The starting design is a nanobody that sits against helices of the manganese transport regulator from Peptoniphilus. All structures and binding outcomes here are computed predictions, with none measured experimentally.

Target: MSPSKEDYIKNIFKDIEERGYSLNKDLSFYLKVSKPSVTEMIKKLSEEGLVYVENQKIYLTRDGEKIAKKLISIHRLWEQFLEKVLDFDEDEIHDQADLLEHATGDKLMESLNKHLDYPKICPHGQKVYINLED

Starting nanobody: EVQLVESGGGLVQPGRSLTLSCAASGFTFSKFIMGWYRQAPGKQRELVAAINDDIMLIADSVKGRFTISRDNAKNSIYLQMNSLRPEDTALYYCAASYGGDFHFRYWGQGTQVTVSS

In silico complex, binder last:
Amino acid sequence: MSPSKEDYIKNIFKDIEERGYSLNKDLSFYLKVSKPSVTEMIKKLSEEGLVYVENQKIYLTRDGEKIAKKLISIHRLWEQFLEKVLDFDEDEIHDQADLLEHATGDKLMESLNKHLDYPKICPHGQKVYINLED
Amino acid sequence: EVQLVESGGGLVQPGRSLTLSCAASGFTFSKFIMGWYRQAPGKQRELVAAINDDIMLIADSVKGRFTISRDNAKNSIYLQMNSLRPEDTALYYCAASYGGDFHFRYWGQGTQVTVSS
């Protein structure tokens, strides 16, 4: 299965959070796709106004950042639910949250968020961006 | 509990080789991206090499000299360091990240490599 636009945007955001930018070689490494495949997807995302490239460094636009923060927040809400409510093992939580984040529509996301009482920080100390003021 | 234990560091002369090992426990090893970072005094921690299944990422500063490998049966990764230079002197850390999470969340205590005459 090829990584989705969402997988790219999420991973670009994480690179930016860590060092301020993302690189083709890093996305190729993490997503296990060829560098030409990364180039093709980055061009597509740029045409959609979600990323931009400057001096071979990949960045998110404001719209791309909003999508990334939403996806990461859904992932972390599911991690909290799986761990605290369903008592999942640590190494299973991430795999399940990865699957669920792509299948979670707005209604489900809001219900999950409400059920967990709008957490700002997940149990692992990481941000739940949709519940933080910008 | 996740544990990462590095070994194999030491004092070596320039031009020599050294192999670092990292033994991991407390997680399903094959599901993780594993990596080696280093930090020289007064410098930021930097990626040296990482491995995701069979895919390798090697920092430009060590490309052609360092090799990363993985042994899932022993829950271990290795860093083969050839043609060592004084600039490679640093504290070397083993790190682990879940396959879908780029942030390395788990870190070892580090093993010192000193390259000096």
């Amino acid at each position: 299965m090829s990584p989705s636009k969402e997988d790219y945007i999420k991973n670009i955001f994480k690179d930016i959070e860590e060092r301020g930018y993302s690189l083709n070689k890093d996305l190729s490494f993490y997503l296990k796709v060829s560098k030409p495949s990364v180039t093709e997807m980055i061009k597509k995302l740029s045409e959609e106004g979600l990323v931009y490239v400057e001096n071979q460094k990949i960045y998110l636009t404001r719209d791309g950042e909003k999508i990334a923060k939403k996806l990461i927040s859904i992932h972390r809400l599911w991690e909290q639910f799986l761990e605290k409510v369903l008592d999942f093992d640590e190494d299973e939580i991430h795999d399940q949250a990865d699957l669920l984040e792509h299948a979670t529509g707005d209604k489900l996301m809001e219900s999950l968020n409400k059920h967990l009482d709008y957490p700002k920080i997940c149990p692992h100390g990481q941000k739940v961006y949709i519940n933080l003021e910008d | 509990e996740v544990q990462l234990v590095e070994s194999g560091g030491g004092l070596v002369q320039p031009g020599r080789s050294l192999t670092l090992s990292c033994a991991a426990s407390g997680f399903t090893f094959s599901k993780f991206i594993m990596g080696w970072y280093r930090q020289a005094p007064g410098k930021q921690r930097e990626l040296v090499a990482a491995i995701n299944d069979d895919i390798m990422l090697i920092a430009d500063s060590v490309k052609g000299r360092f090799t990363i490998s993985r042994d899932n049966a022993k829950n271990s990764i290795y860093l083969q360091m050839n043609s060592l230079r004084p600039e490679d002197t640093a504290l070397y850390y083993c790190a682990a990240s879940y396959g879908g999470d780029f942030h390395f969340r788990y870190w070892g205590q580090g093993t010192q490599v000193t390259v000096s005459s």

Numbering runs sequentially along each chain, without an antibody scheme. Binder Ile33 and the CDR2 loop gather around target Phe29, CDR1 also meets target Asp91 and Asp95, and CDR3 reaches target Lys14 and His94. Each trial mutates the reference, the best design so far.

Is Met56Ile/Leu57Tyr a better, worse or equivalent binder?

Prediction: Far worse. Binder Met56 only grazes target Phe29, while Leu57 rests against target Lys25 and Phe29. Tyrosine may be too bulky there, but the variant cannot be placed reliably.

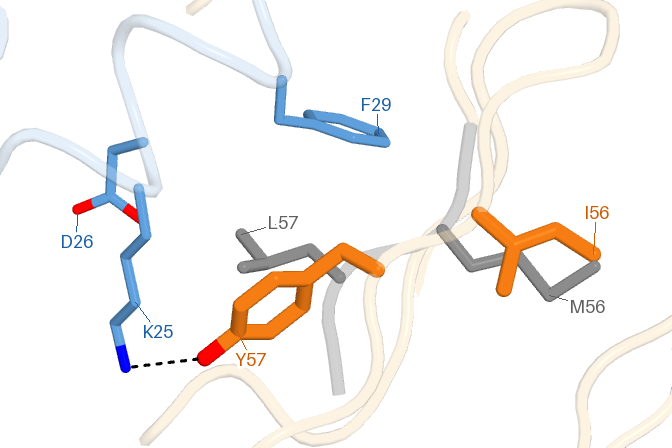
Met56Ile/Leu57Tyr, old side chains gray and new orange, beside target Lys25, Asp26 and Phe29 in blue. These views use one predicted model apiece and draw its polar contacts as dashes; the discussion ignores those that don't recur across predictions.

What does Ile51Met/Asn52Leu/Asp101Asn do to affinity?

Prediction: Reduces it. Binder Asn52 hydrogen-bonds to the backbone of target Phe29 and Tyr30, Asp101 forms a salt bridge with target Lys14, and Ile51 makes little contact. The new pose is uncertain, but removing the amide at 52 or the charge at 101 could be costly.

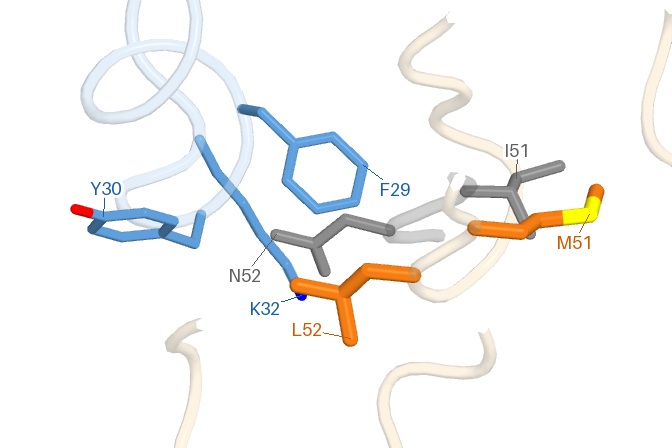
Ile51Met/Asn52Leu beside target Phe29, Tyr30 and Lys32.

Should Asn52Ser/Asp53Pro go into affinity maturation?

Prediction: No; it seems to undermine binding. No dependable pose emerges. Serine may fall short of the target backbone that Asn52 reaches, and proline cannot reproduce Asp53's salt bridge with target Lys32.

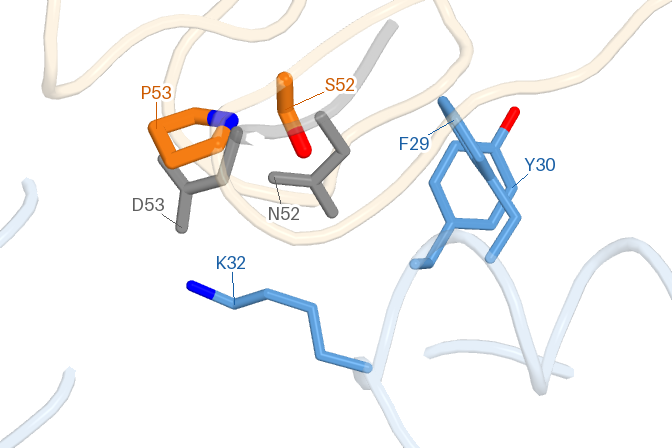
Asn52Ser/Asp53Pro laid onto the reference pose, near target Phe29, Tyr30 and Lys32.

Would His103Arg compromise the binder's hold?

Prediction: Unlikely; the hold probably tightens. Histidine engages only target Lys14. Arginine still lies against it, but also touches target Tyr30, hydrogen-bonds to Asn11 and forms a salt bridge with Asp15. Its reach and charge apparently outweigh binder Phe102 losing contact with target Tyr30. This becomes the reference.

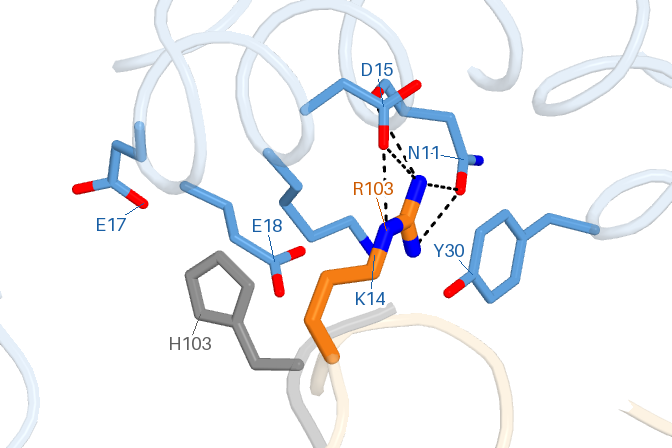
His103Arg among target Asn11, Lys14, Asp15 and Tyr30.

Evaluate Phe102Val/Arg105Glu: better, worse or equivalent?

Prediction: Better, and both mutations carry forward. Position 102 makes only glancing contact either way, and position 105 leaves target His124. Binder Asp101 trades its salt bridge with target Lys14 for packing against Ile72 and Arg76, while binder Tyr37 meets target Glu18. The gain may lie in this rearrangement.

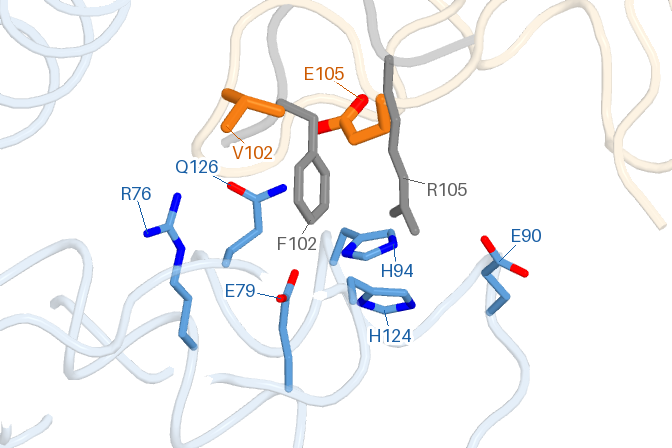
Phe102Val/Arg105Glu near target Arg76, His124 and Gln126.

How does Ala59Tyr affect affinity?

Prediction: Leaves it about the same, so the reference stands. Unlike alanine, tyrosine reaches target Arg19 and Asp26 with hydrogen bonds. Binder Asp101 loses contact with target Ile72, perhaps offsetting them.

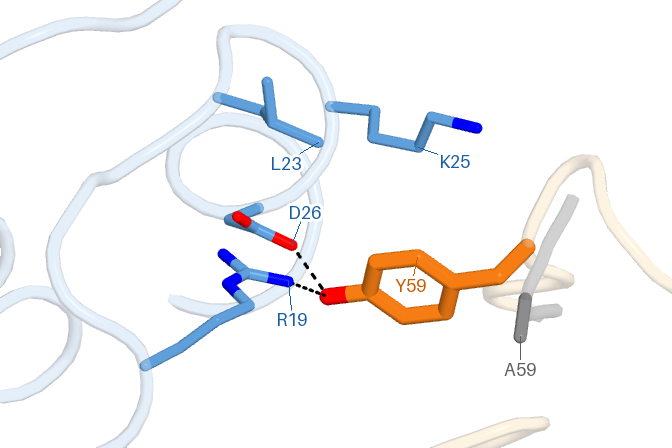
Ala59Tyr beside target Arg19 and Asp26.

Does Ala50Phe/Gly100Gln belong in affinity maturation?

Prediction: No; it seems to undermine binding severely. Binder Ala50 sits against target Phe29, and Gly100's backbone hydrogen-bonds to target Lys14. Larger residues might crowd these sites, though there is no trustworthy pose to show it.

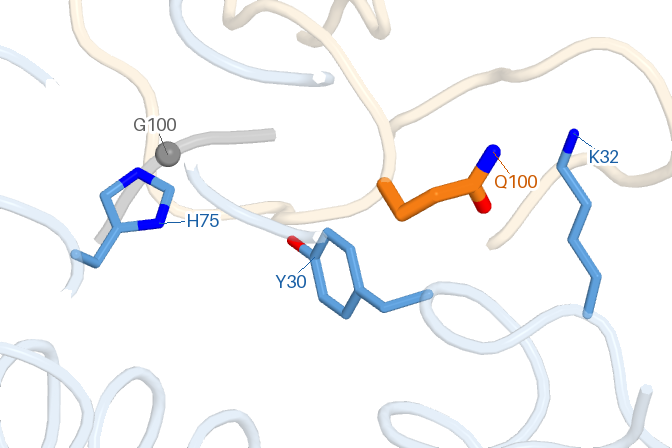
Gly100Gln laid onto the reference pose, near target Tyr30, Lys32 and His75.

Would Ala50Val/Gly100Gln loosen the hold?

Prediction: Unlikely; it probably stays the same, and the reference remains. The binder adopts a different pose, with Val50 on target Ile121 and Gln100 hydrogen-bonding to target Glu18 and Arg76. Only position 50 differs from the previous trial, so alongside Gln100, valine is tolerated much better than phenylalanine.

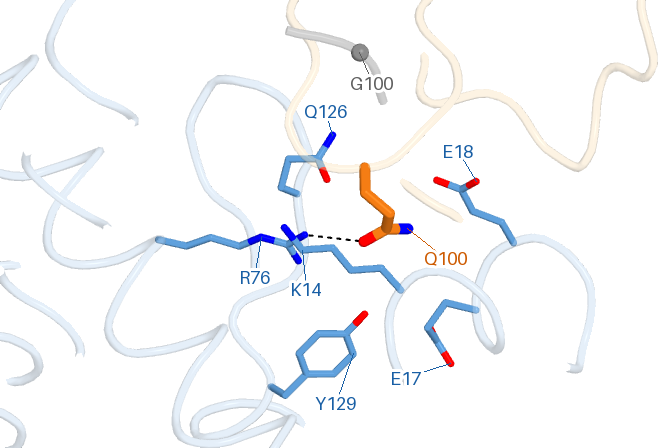
Gly100Gln near target Lys14, Glu18 and Arg76, with the old binder laid onto the new pose.

Is Ile55Leu/Glu105Arg better, worse or equivalent?

Prediction: Better, giving a new reference. Leucine covers target Phe29 and Lys32 as isoleucine does. Where glutamate has no lasting contact, the restored arginine forms a salt bridge with target Glu79 and a hydrogen bond with His94. That plausibly helps, although neither mutation is tested alone.

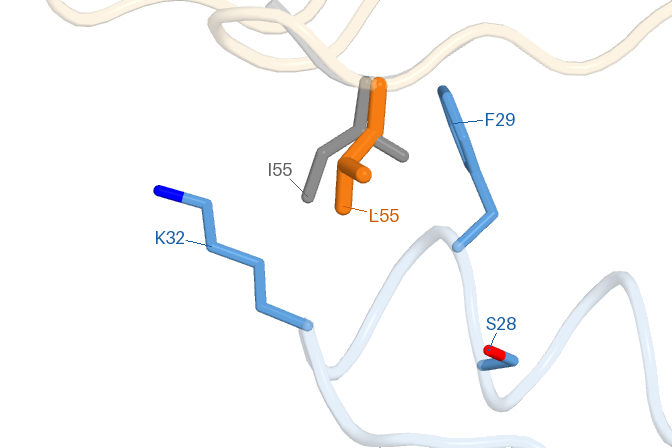
Ile55Leu beside target Ser28, Phe29 and Lys32.

What does Val102Pro/Arg103Asp do to affinity?

Prediction: Leaves it essentially alone, and neither mutation is kept. The pose shifts, with proline settling against target Asn11, Lys14 and Tyr30. Position 103 swaps its salt bridge with target Asp15 for one with Arg76, so gains and losses may cancel.

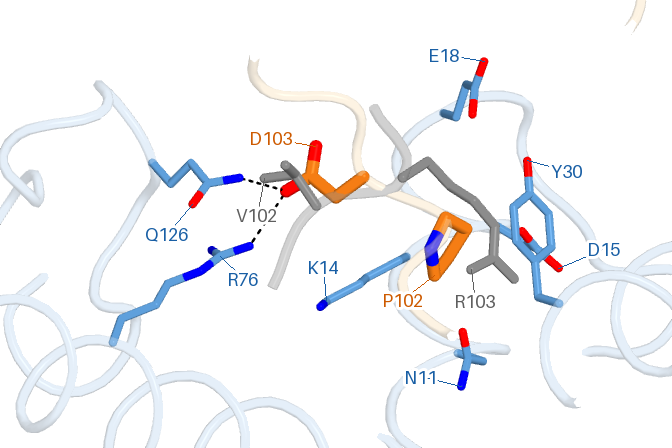
Val102Pro/Arg103Asp among target Lys14, Asp15, Tyr30 and Arg76.

Should Gly26Leu/Tyr98Glu/Arg103Lys go into affinity maturation?

Prediction: Yes; it seems to boost binding, and becomes the reference. Position 26 stays off the interface. Glu98 keeps tyrosine's contact with target His94 but releases Asp91 and Asp95, and binder Lys31 now pairs with the latter. Lys103 gives up arginine's bonds to target Asn11 while bridging both Asp15 and Glu18. Improved charge pairing is a possible explanation.

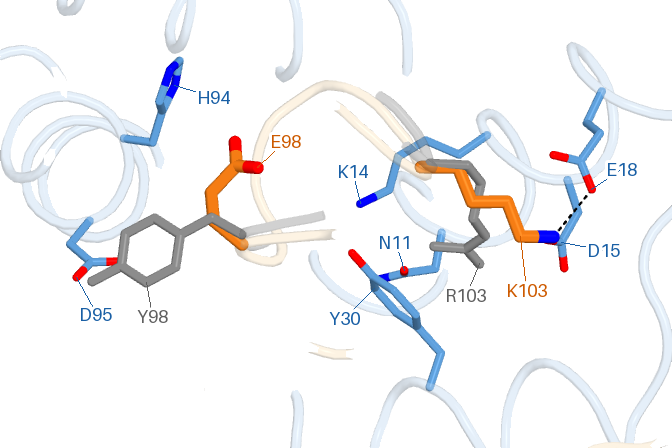
Tyr98Glu/Arg103Lys near target Asp15, Glu18, His94 and Asp95.

Would Phe27His/Gly100Leu/Asp101Gln compromise the hold?

Prediction: Yes, probably severely. Position 27 still touches target Asp91, but Leu100 loses glycine's backbone bond to target Lys14. Neutral Gln101 merely rests on target His75, whereas aspartate hydrogen-bonds to it and forms a salt bridge with Arg76. These polar losses likely matter.

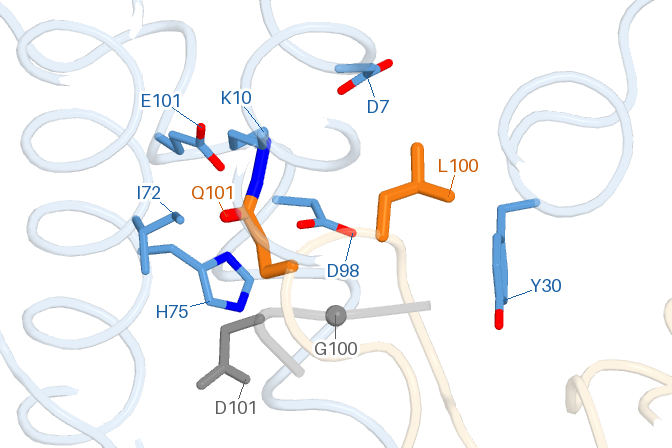
Gly100Leu/Asp101Gln near target Asp7, Tyr30 and His75.

Evaluate Ser97Arg/Asp101Pro: better, worse or equivalent?

Prediction: Far worse. Arg97 meets target Tyr30 more fully than serine, but position 101 leaves target His75 and Arg76 for Lys10 and Asn11. Binder Gly100 and Lys103 also lose their bonds to target Lys14 and Asp15, suggesting wider disruption of CDR3.

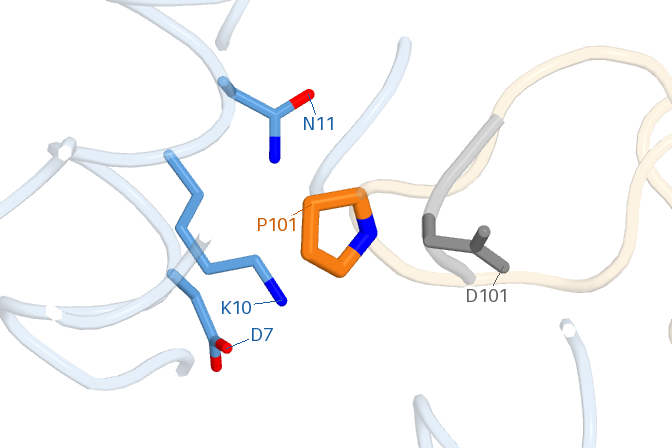
Asp101Pro near target Asp7, Lys10 and Asn11, with the old binder laid onto the new pose.

How does Gly100Asn/Arg105Tyr affect affinity?

Prediction: Reduces it sharply. Asn100 keeps the backbone bond to target Lys14, while Tyr105 exchanges arginine's hydrogen bond with target His94 for packing against His124. The contacts alone do not explain so large a drop.

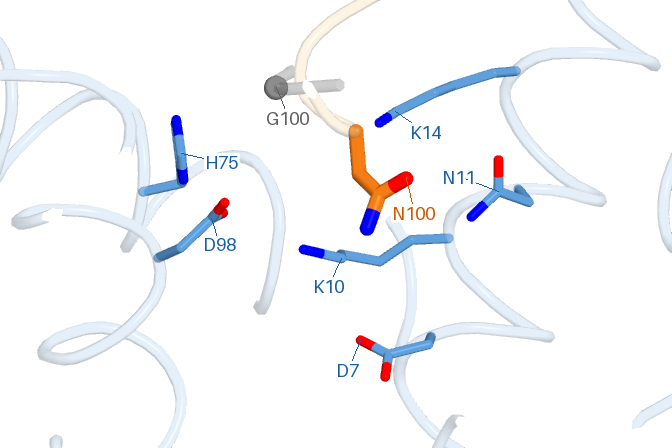
Gly100Asn near target Asn11, Lys14 and His75.

Does Tyr106Arg belong in affinity maturation?

Prediction: No; it seems to weaken binding. Tyrosine only brushes target Glu90, whereas arginine gains a salt bridge with target Asp91, which leaves the decline unexplained.

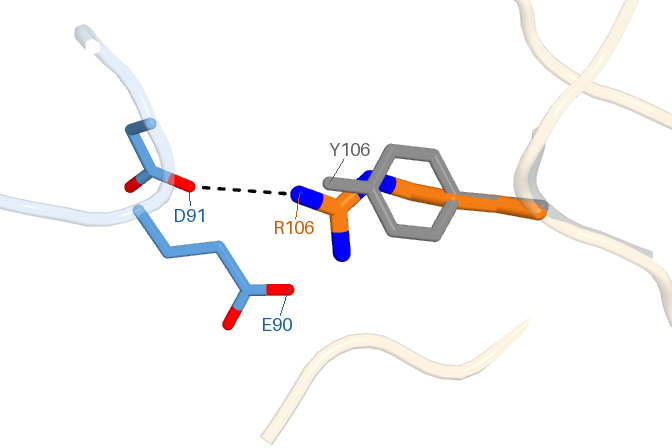
Tyr106Arg beside target Glu90 and Asp91.

Would Ile33Leu loosen the hold?

Prediction: Yes, probably. Both isomers lie against target Phe29 and Tyr30, but binder Lys31 and Glu98 lose their contacts with target Asp95 and His94. The altered branching may nudge the binder away from that patch.

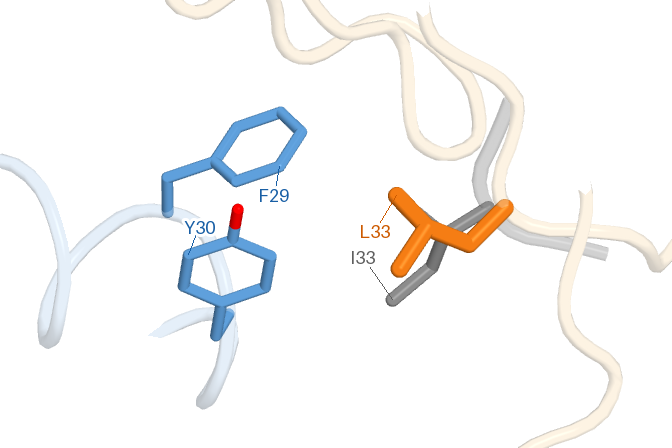
Ile33Leu beside target Phe29 and Tyr30.

The best design overall carries Gly26Leu/Ile55Leu/Tyr98Glu/Phe102Val/His103Lys and is predicted to bind far better than the start, with a confidently modelled interface.

Final nanobody: EVQLVESGGGLVQPGRSLTLSCAASLFTFSKFIMGWYRQAPGKQRELVAAINDDLMLIADSVKGRFTISRDNAKNSIYLQMNSLRPEDTALYYCAASEGGDVKFRYWGQGTQVTVSS

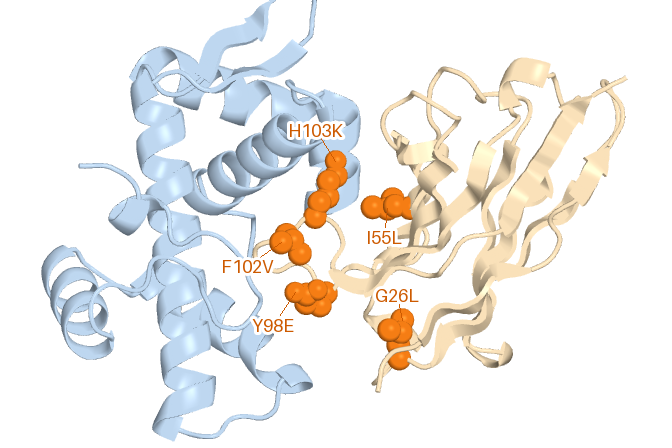
The final complex, target pale blue and binder pale orange, with side chains that differ from the start as orange spheres.

The predictions favor a closely fitted aliphatic patch around target Phe29, made of binder Ile33, Ala50, Leu55 and Leu57. Beside it, binder Asn52 bonds to the target backbone and Asp53 pairs with target Lys32. Elsewhere they favor complementary polar groups: a long cation at 103 for target Asp15 and Glu18, aspartate at 101 for target His75 and Arg76, lysine at 31 for target Asp95, and arginine at 105 for target His94.

They disfavor leucine at binder position 33 and arginine at 106. Combined mutations also suggest avoiding aromatics at 50 and 57 and leaving Asn52 and Asp101 intact. Glycine looks safest at 100, although glutamine is tolerated in a different pose. An added hydrogen bond or salt bridge does not by itself ensure better predicted binding.